# Nanobody mutations against a Rhizobiaceae nitrate reductase

Target, nitrate reductase from Rhizobiaceae (possibly a single domain): MNPLSRGSGGLLGRTREIKAWTRDIFNLPEDALVSVNELACHLPGCPPKETVVLMMFSDQTVQVSIHKAILEVTKEDISRTFSAAAANSN

Starting nanobody, numbered sequentially: QVQLQESGGGLVEAGGSLRLSCLGSGLVESAMAVGWFRQAPGKEREFVASIYLRSGITNYADSVKGRFTISRDNAKNTVYLQMSSLKPEDTAVYYCAGLDWSLRFVWGQGTQVTVSS

Structure prediction before any mutation:
């Protein structure tokens, strides 16, 4: 909504890149949908921004969270989902 | 219901090579990715390598880059870790782990790799 933000065009572009990277890394089927959203939290202890990637299949939805703003997300962040999830496993 | 079975561990001299295998019935249908982790005595388990089964995209820990290669044979429901230029510090129990499409892990029982100097 900020008209001075160069990120409006860059945000859409990075969003498309994140979707493409997600489809490539996970080799998603044609009928899977990918959604990319940015969440902001101003509460104490929250990460300031978080990128949420949803992979929506006919029978389930898979969510991956990256503690970065959309413009800061890299392909490596998505590719490293395996190692990040293992670090948090019981 | 997927169970992972590691094999290929053993004793090898420094500079040698060893190939680990990870077999899981229905692995390709059930898992998004498979990886190898290792744990040396008195140390925390550490990531070694991973592969996304459908895309073939790989990741490696810095300590093994250039020496280890992860690969897959989807027709055999098997993932391999080819270890070359082995060092005594590679001595550990190696675990295969699968990450399912619900982001839950399935772990194997581990296979011992011992590298003698």
């Amino acid at each position: 909504m900020n008209p001075l933000s160069r990120g409006s065009g860059g945000l859409l572009g990075r969003t498309r890149e994140i979707k493409a990277w997600t489809r490539d890394i996970f080799n998603l089927p044609e009928d899977a949908l990918v959604s990319v959203n940015e969440l902001a939290c101003h509460l104490p202890g929250c990460p300031p921004k978080e990128t949420v990637v949803l992979m929506m299949f006919s029978d389930q939805t898979v969510q991956v969270s990256i503690h970065k703003a959309i413009l800061e997300v890299t392909k490596e962040d998505i590719s490293r989902t395996f190692s990040a999830a293992a670090a948090n496993s019981n | 219901q997927v169970q992972l079975q590691e094999s290929g561990g053993g004793l090898v001299e420094a500079g040698g090579s060893l190939r680990l295998s990870c077999l899981g019935s229905g692995l390709v249908e059930s898992a998004m990715a498979v990886g190898w982790f290792r744990q040396a005595p008195g140390k925390e388990r550490e990531f070694v390598a991973s592969i996304y089964l459908r895309s073939g995209i790989t990741n490696y820990a810095d300590s093994v880059k250039g020496r280890f290669t992860i690969s897959r044979d989807n027709a055999k429901n098997t993932v391999y870790l080819q270890m070359s230029s082995l060092k005594p510090e590679d001595t550990a129990v190696y675990y295969c782990a699968g990450l399912d499409w619900s982001l839950r892990f399935v772990w194997g029982q581990g296979t011992q790799v011992t590298v003698s100097s």

All structures and outcomes here were predicted by computation, not measured.

## Methionine in place of Ser50

With methionine at binder position 50, predicted binding worsened sharply. The CDR2 serine had rested against the target's helical Phe82, and the mutant yielded no reliable complex, perhaps for lack of room for a longer side chain.

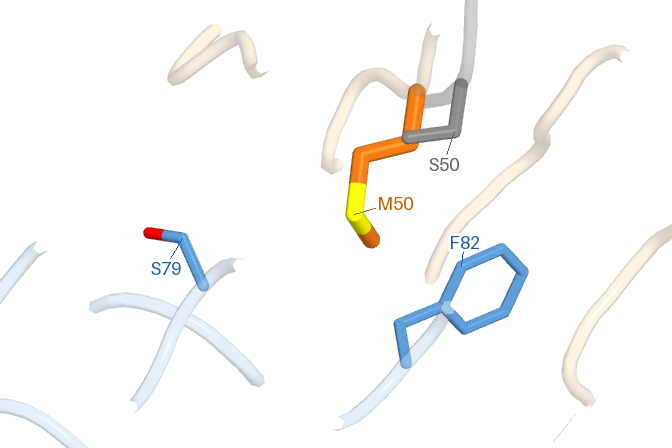
Methionine (orange) in place of Ser50 (gray), with target Ser79 and Phe82 (blue). Each close-up shows one of several predicted models, with close polar atoms joined by dashes; the text goes by what most predictions agree on, which may be fewer bonds.

## Valine in place of Ile57

Valine at CDR2 position 57 was predicted to bind more tightly, and this mutant became the working design. Isoleucine had touched target Asp24 and Ile25; valine kept only Ile25. Withdrawing a hydrocarbon from a charged aspartate may have helped.

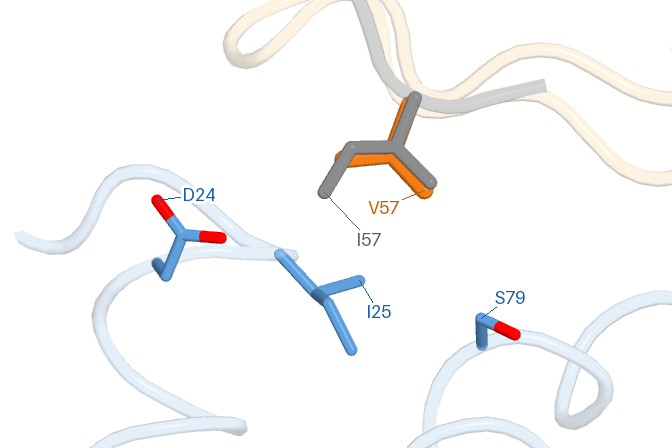
Valine in place of Ile57, with target Asp24, Ile25 and Ser79.

## Leucine in place of Asn59

Computed binding by the leucine mutant trailed that of the working design. The CDR2 asparagine had lain against target Ser79, hydrogen-bonding to its side chain and backbone. Leucine met Arg80 instead, apparently a poor exchange for contact with Ser79.

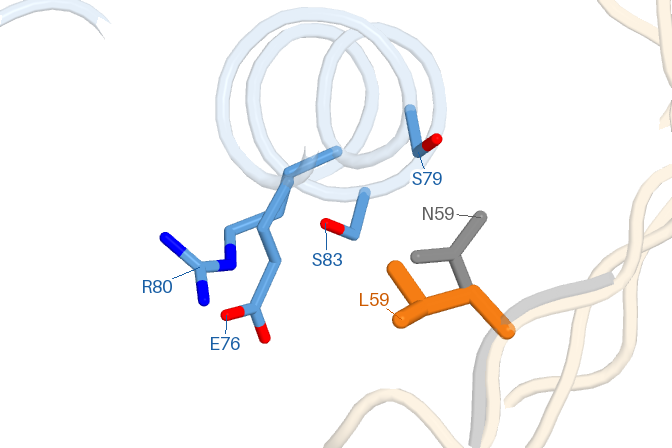
Leucine in place of Asn59, with target Glu76, Ser79, Arg80 and Ser83.

## Leucine in place of Trp101

Leucine at CDR3 position 101 lowered predicted affinity severely. Tryptophan had spanned target Phe26, on a helix, and Phe57, on a strand. No dependable pose emerged for the mutant, suggesting that leucine was too small to bridge those rings.

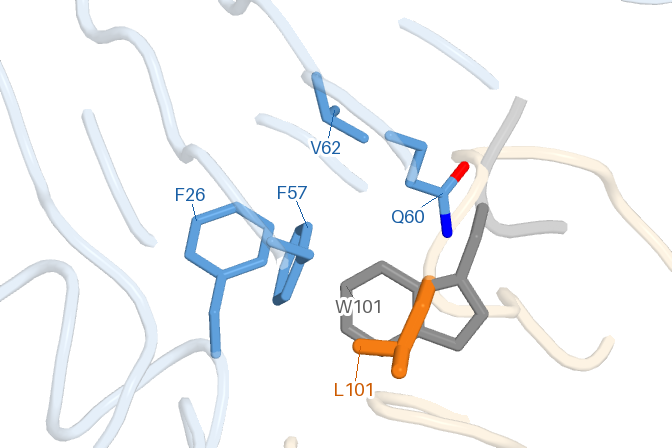
Leucine in place of Trp101, with target Phe26, Phe57, Gln60 and Val62.

## Phenylalanine in place of Ser55

Modelled with the target, the phenylalanine mutant seemed a far weaker binder. The CDR2 serine had nestled against target Ile25 and hydrogen-bonded to its backbone. Phenylalanine lacks the hydroxyl and probably crowded the site, although the mutant could not be placed with confidence.

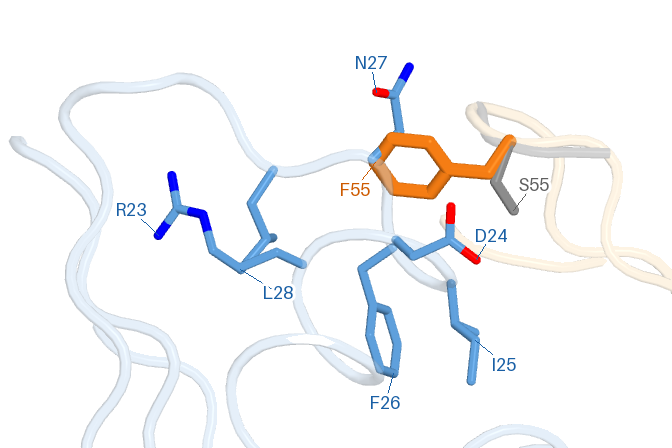
Phenylalanine in place of Ser55, overlaid on the earlier design's pose, with target residues Arg23 through Leu28.

## Lysine in place of Leu99

Predicted binding worsened with lysine at CDR3 position 99. Leucine had covered target Phe82 and Ala85. Lysine kept only Phe82 and brought a charge to this nonpolar patch, costs that new packing between binder Tyr52 and Phe82 apparently failed to offset.

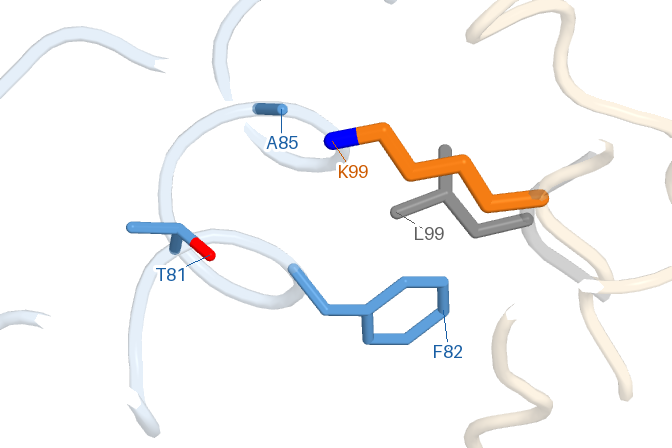
Lysine in place of Leu99, with target Thr81, Phe82 and Ala85.

## Alanine in place of Val34

Alanine at CDR1 position 34 gave tighter predicted binding than the working design and joined Val57 in it. Both valine and alanine merely grazed target Phe82, and binder Asn59 lost its hydrogen bond to the target's Ser79 backbone. The contacts did not explain the gain.

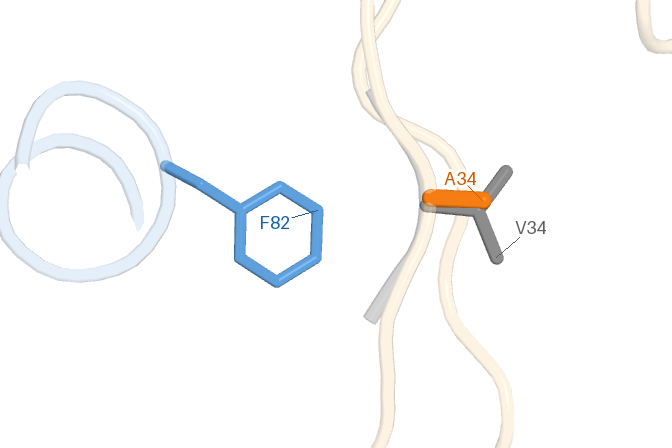
Alanine in place of Val34, with target Phe82.

## Phenylalanine in place of Leu103

In the model, binding by the phenylalanine mutant fell short of the working design's. The CDR3 leucine had sat on Val62 in a target strand, whereas the ring reached Val64 and Ala85. Binder Tyr52 and Asn59 gained hydrogen bonds, so leaving Val62, or accommodating the extra bulk, may have been the cost.

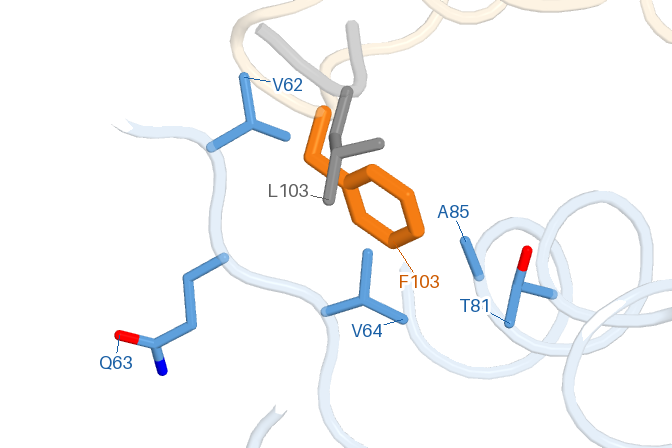
Phenylalanine in place of Leu103, with target Val62, Gln63, Val64, Thr81 and Ala85.

## Glycine in place of Phe105

Glycine at CDR3 position 105 was predicted to reduce affinity greatly. The ring had covered Phe82, Ala85 and Ala86 along a target helix; glycine only brushed Ser89. Binder Trp107 picked up Ala86, but the mutation probably left hydrophobic surface uncovered and made the loop floppier.

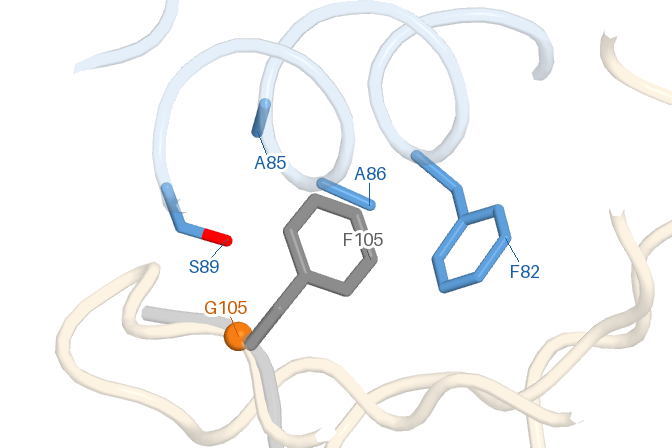
Glycine in place of Phe105, with target Phe82, Ala85, Ala86 and Ser89.

## Isoleucine in place of Tyr52

The modelled isoleucine mutant appeared to be a weaker binder. The CDR2 tyrosine had packed against target Ile25, Phe26 and Ser79 while hydrogen-bonding to the backbone of Ser79, Thr81 and Phe82. Isoleucine retained only Ile25 and Phe26, and fresh contacts from binder Met32 and Asn59 seemingly could not compensate.

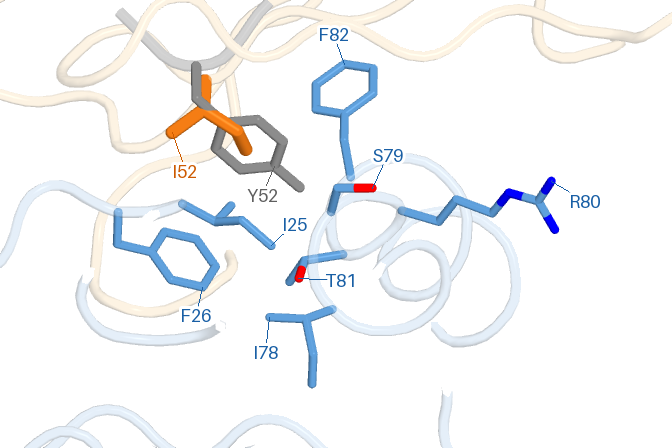
Isoleucine in place of Tyr52, with target Ile25, Phe26 and Ile78 through Phe82.

## Phenylalanine in place of Tyr52

With phenylalanine at binder position 52, computed binding also worsened. The ring preserved tyrosine's packing against target Ile25, Phe26 and Ser79 but made none of its backbone hydrogen bonds. Both replacements therefore pointed to the hydroxyl as an important anchor.

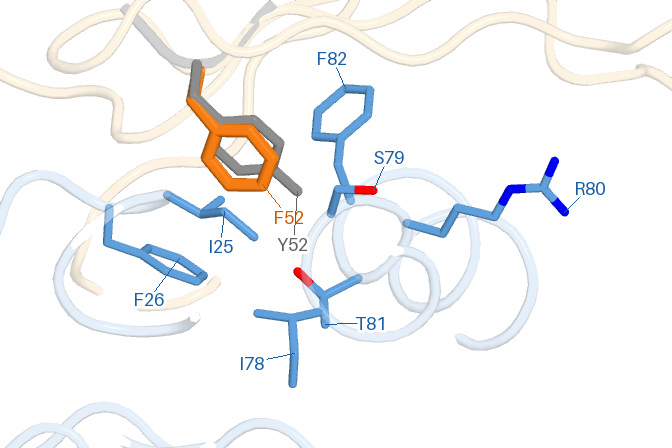
Phenylalanine in place of Tyr52, with target Ile25, Phe26 and Ile78 through Phe82.

## Leucine in place of Phe105

Leucine at binder position 105 was predicted to be on a par with the working design, which kept phenylalanine. Leucine held target Ala85 and Ala86 but released Phe82, which binder Ala97 now touched. Set beside glycine, this suggested that hydrophobic bulk mattered more than aromaticity.

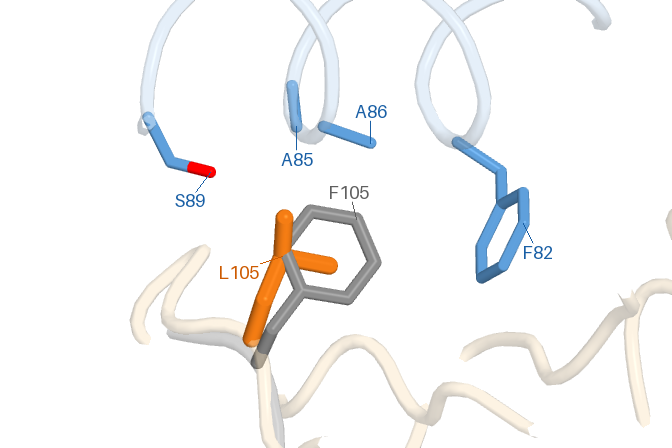
Leucine in place of Phe105, with target Phe82, Ala85, Ala86 and Ser89.

## Threonine in place of Ser55

Predicted binding by the threonine mutant lagged far behind the working design's. Threonine kept serine's packing and backbone hydrogen bond with target Ile25 and added contact with Asn27, so the contacts offered no clear explanation. As with phenylalanine, the site may have resisted anything larger than serine.

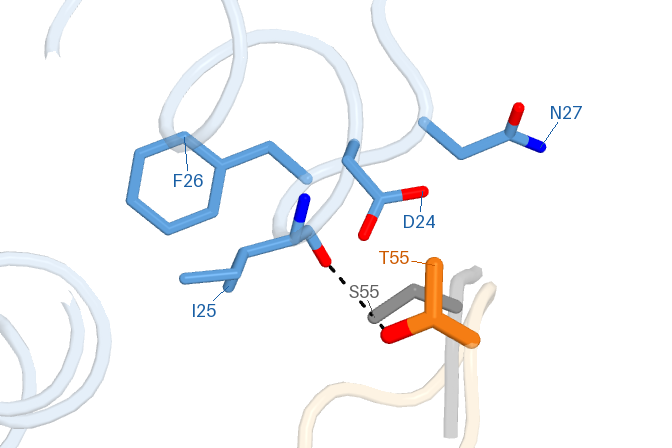
Threonine in place of Ser55, with target Asp24, Ile25, Phe26 and Asn27.

## Valine in place of Leu99

Valine at binder position 99 cut computed affinity steeply. The shorter side chain kept target Phe82 but, like lysine, missed Ala85. Binder Tyr52 also lost its backbone hydrogen bond to target Thr81, and a new salt bridge from binder Lys65 to target Glu76 did not rescue the mutant. Hydrophobicity alone seemed insufficient.

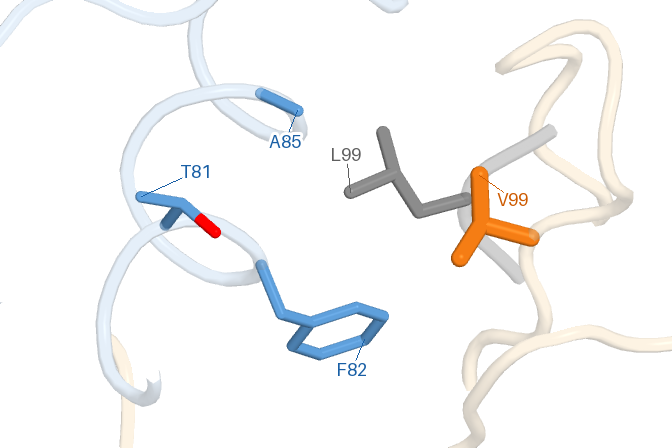
Valine in place of Leu99, with target Thr81, Phe82 and Ala85.

## Tryptophan in place of Leu99

The tryptophan mutant was modelled as a much weaker binder. No credible complex formed, so its contacts were unknown, but the indole may have overfilled the space leucine occupied against target Phe82 and Ala85.

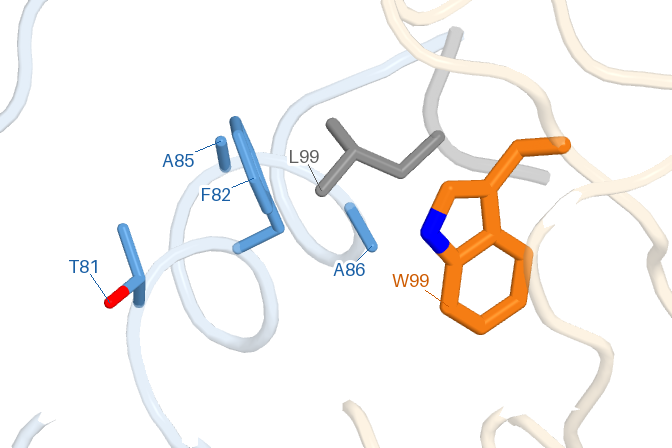
Tryptophan in place of Leu99, with target Thr81, Phe82, Ala85 and Ala86.

## Glutamate in place of Leu99

Predicted binding deteriorated badly with glutamate at binder position 99, again without a trustworthy pose. Burying a carboxylate against target Phe82 and Ala85 would be costly. Together, the four replacements implied a need for both leucine's shape and its nonpolar character.

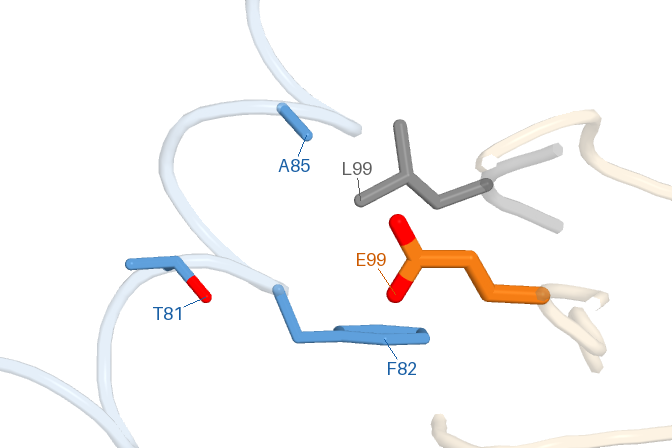
Glutamate in place of Leu99, with target Thr81, Phe82 and Ala85.

## Valine in place of Asn59

Valine at binder position 59 was expected to bind more tightly than the working design, and was kept. It gave up asparagine's remaining hydrogen bond to target Ser79 but, unlike leucine, stayed packed against that residue. Elsewhere, binder Arg54 gained a hydrogen bond through its backbone to target Asn27, and binder Leu99 reached Thr81, while Val57 left Ile25. A compact fit against Ser79 apparently mattered more than polarity.

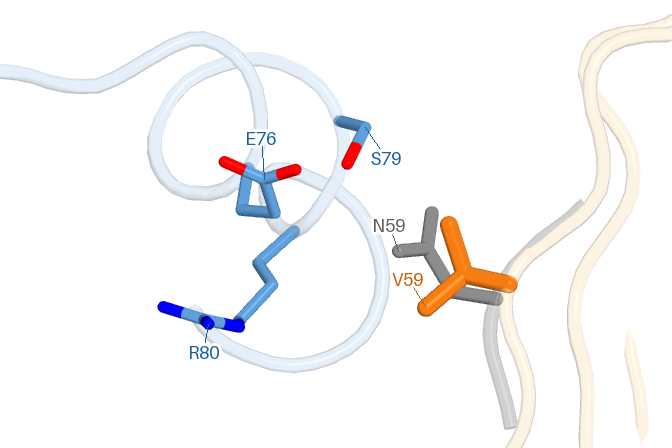
Valine in place of Asn59, with target Glu76, Ser79 and Arg80.

## The final design and what the predictions favored

The best design combined Ala34, Val57 and Val59, with a confidently modelled interface and far better predicted binding than the starting nanobody.

Final sequence: QVQLQESGGGLVEAGGSLRLSCLGSGLVESAMAAGWFRQAPGKEREFVASIYLRSGVTVYADSVKGRFTISRDNAKNTVYLQMSSLKPEDTAVYYCAGLDWSLRFVWGQGTQVTVSS

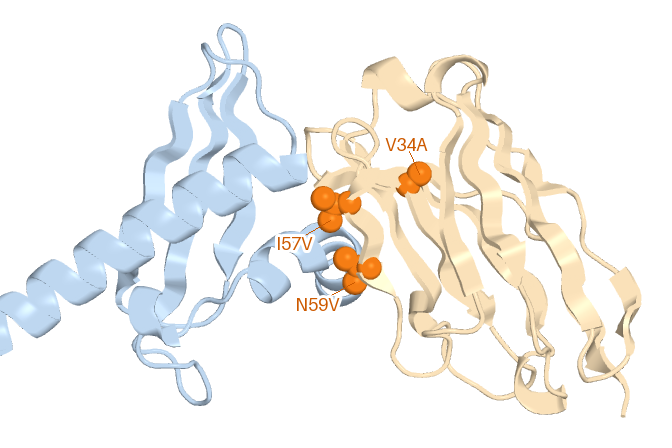
The final complex, target pale blue and binder pale orange, with the mutated side chains as orange spheres.

The predictions favored a closely fitted hydrophobic cover around target Phe82, which binder Ala33, Phe37, Phe47, Ser50, Leu99 and Phe105 surrounded. Within it, position 99 preferred leucine, and position 105 accepted phenylalanine or leucine. The binder also did best with the broad ring of Trp101 across target Phe26, Leu28, Phe57 and Val62, and with Leu103 on Val62.

The favored polar anchors were the hydroxyls of binder Tyr52 and Ser55, both directed at the target's backbone. Modest trimming helped at binder positions 34, 57 and 59. The models argued against extra bulk at 50, 55, 99 or 103, charge or a shorter side chain at 99, leucine at 59 or 101, glycine at 105, and removal of the Tyr52 hydroxyl.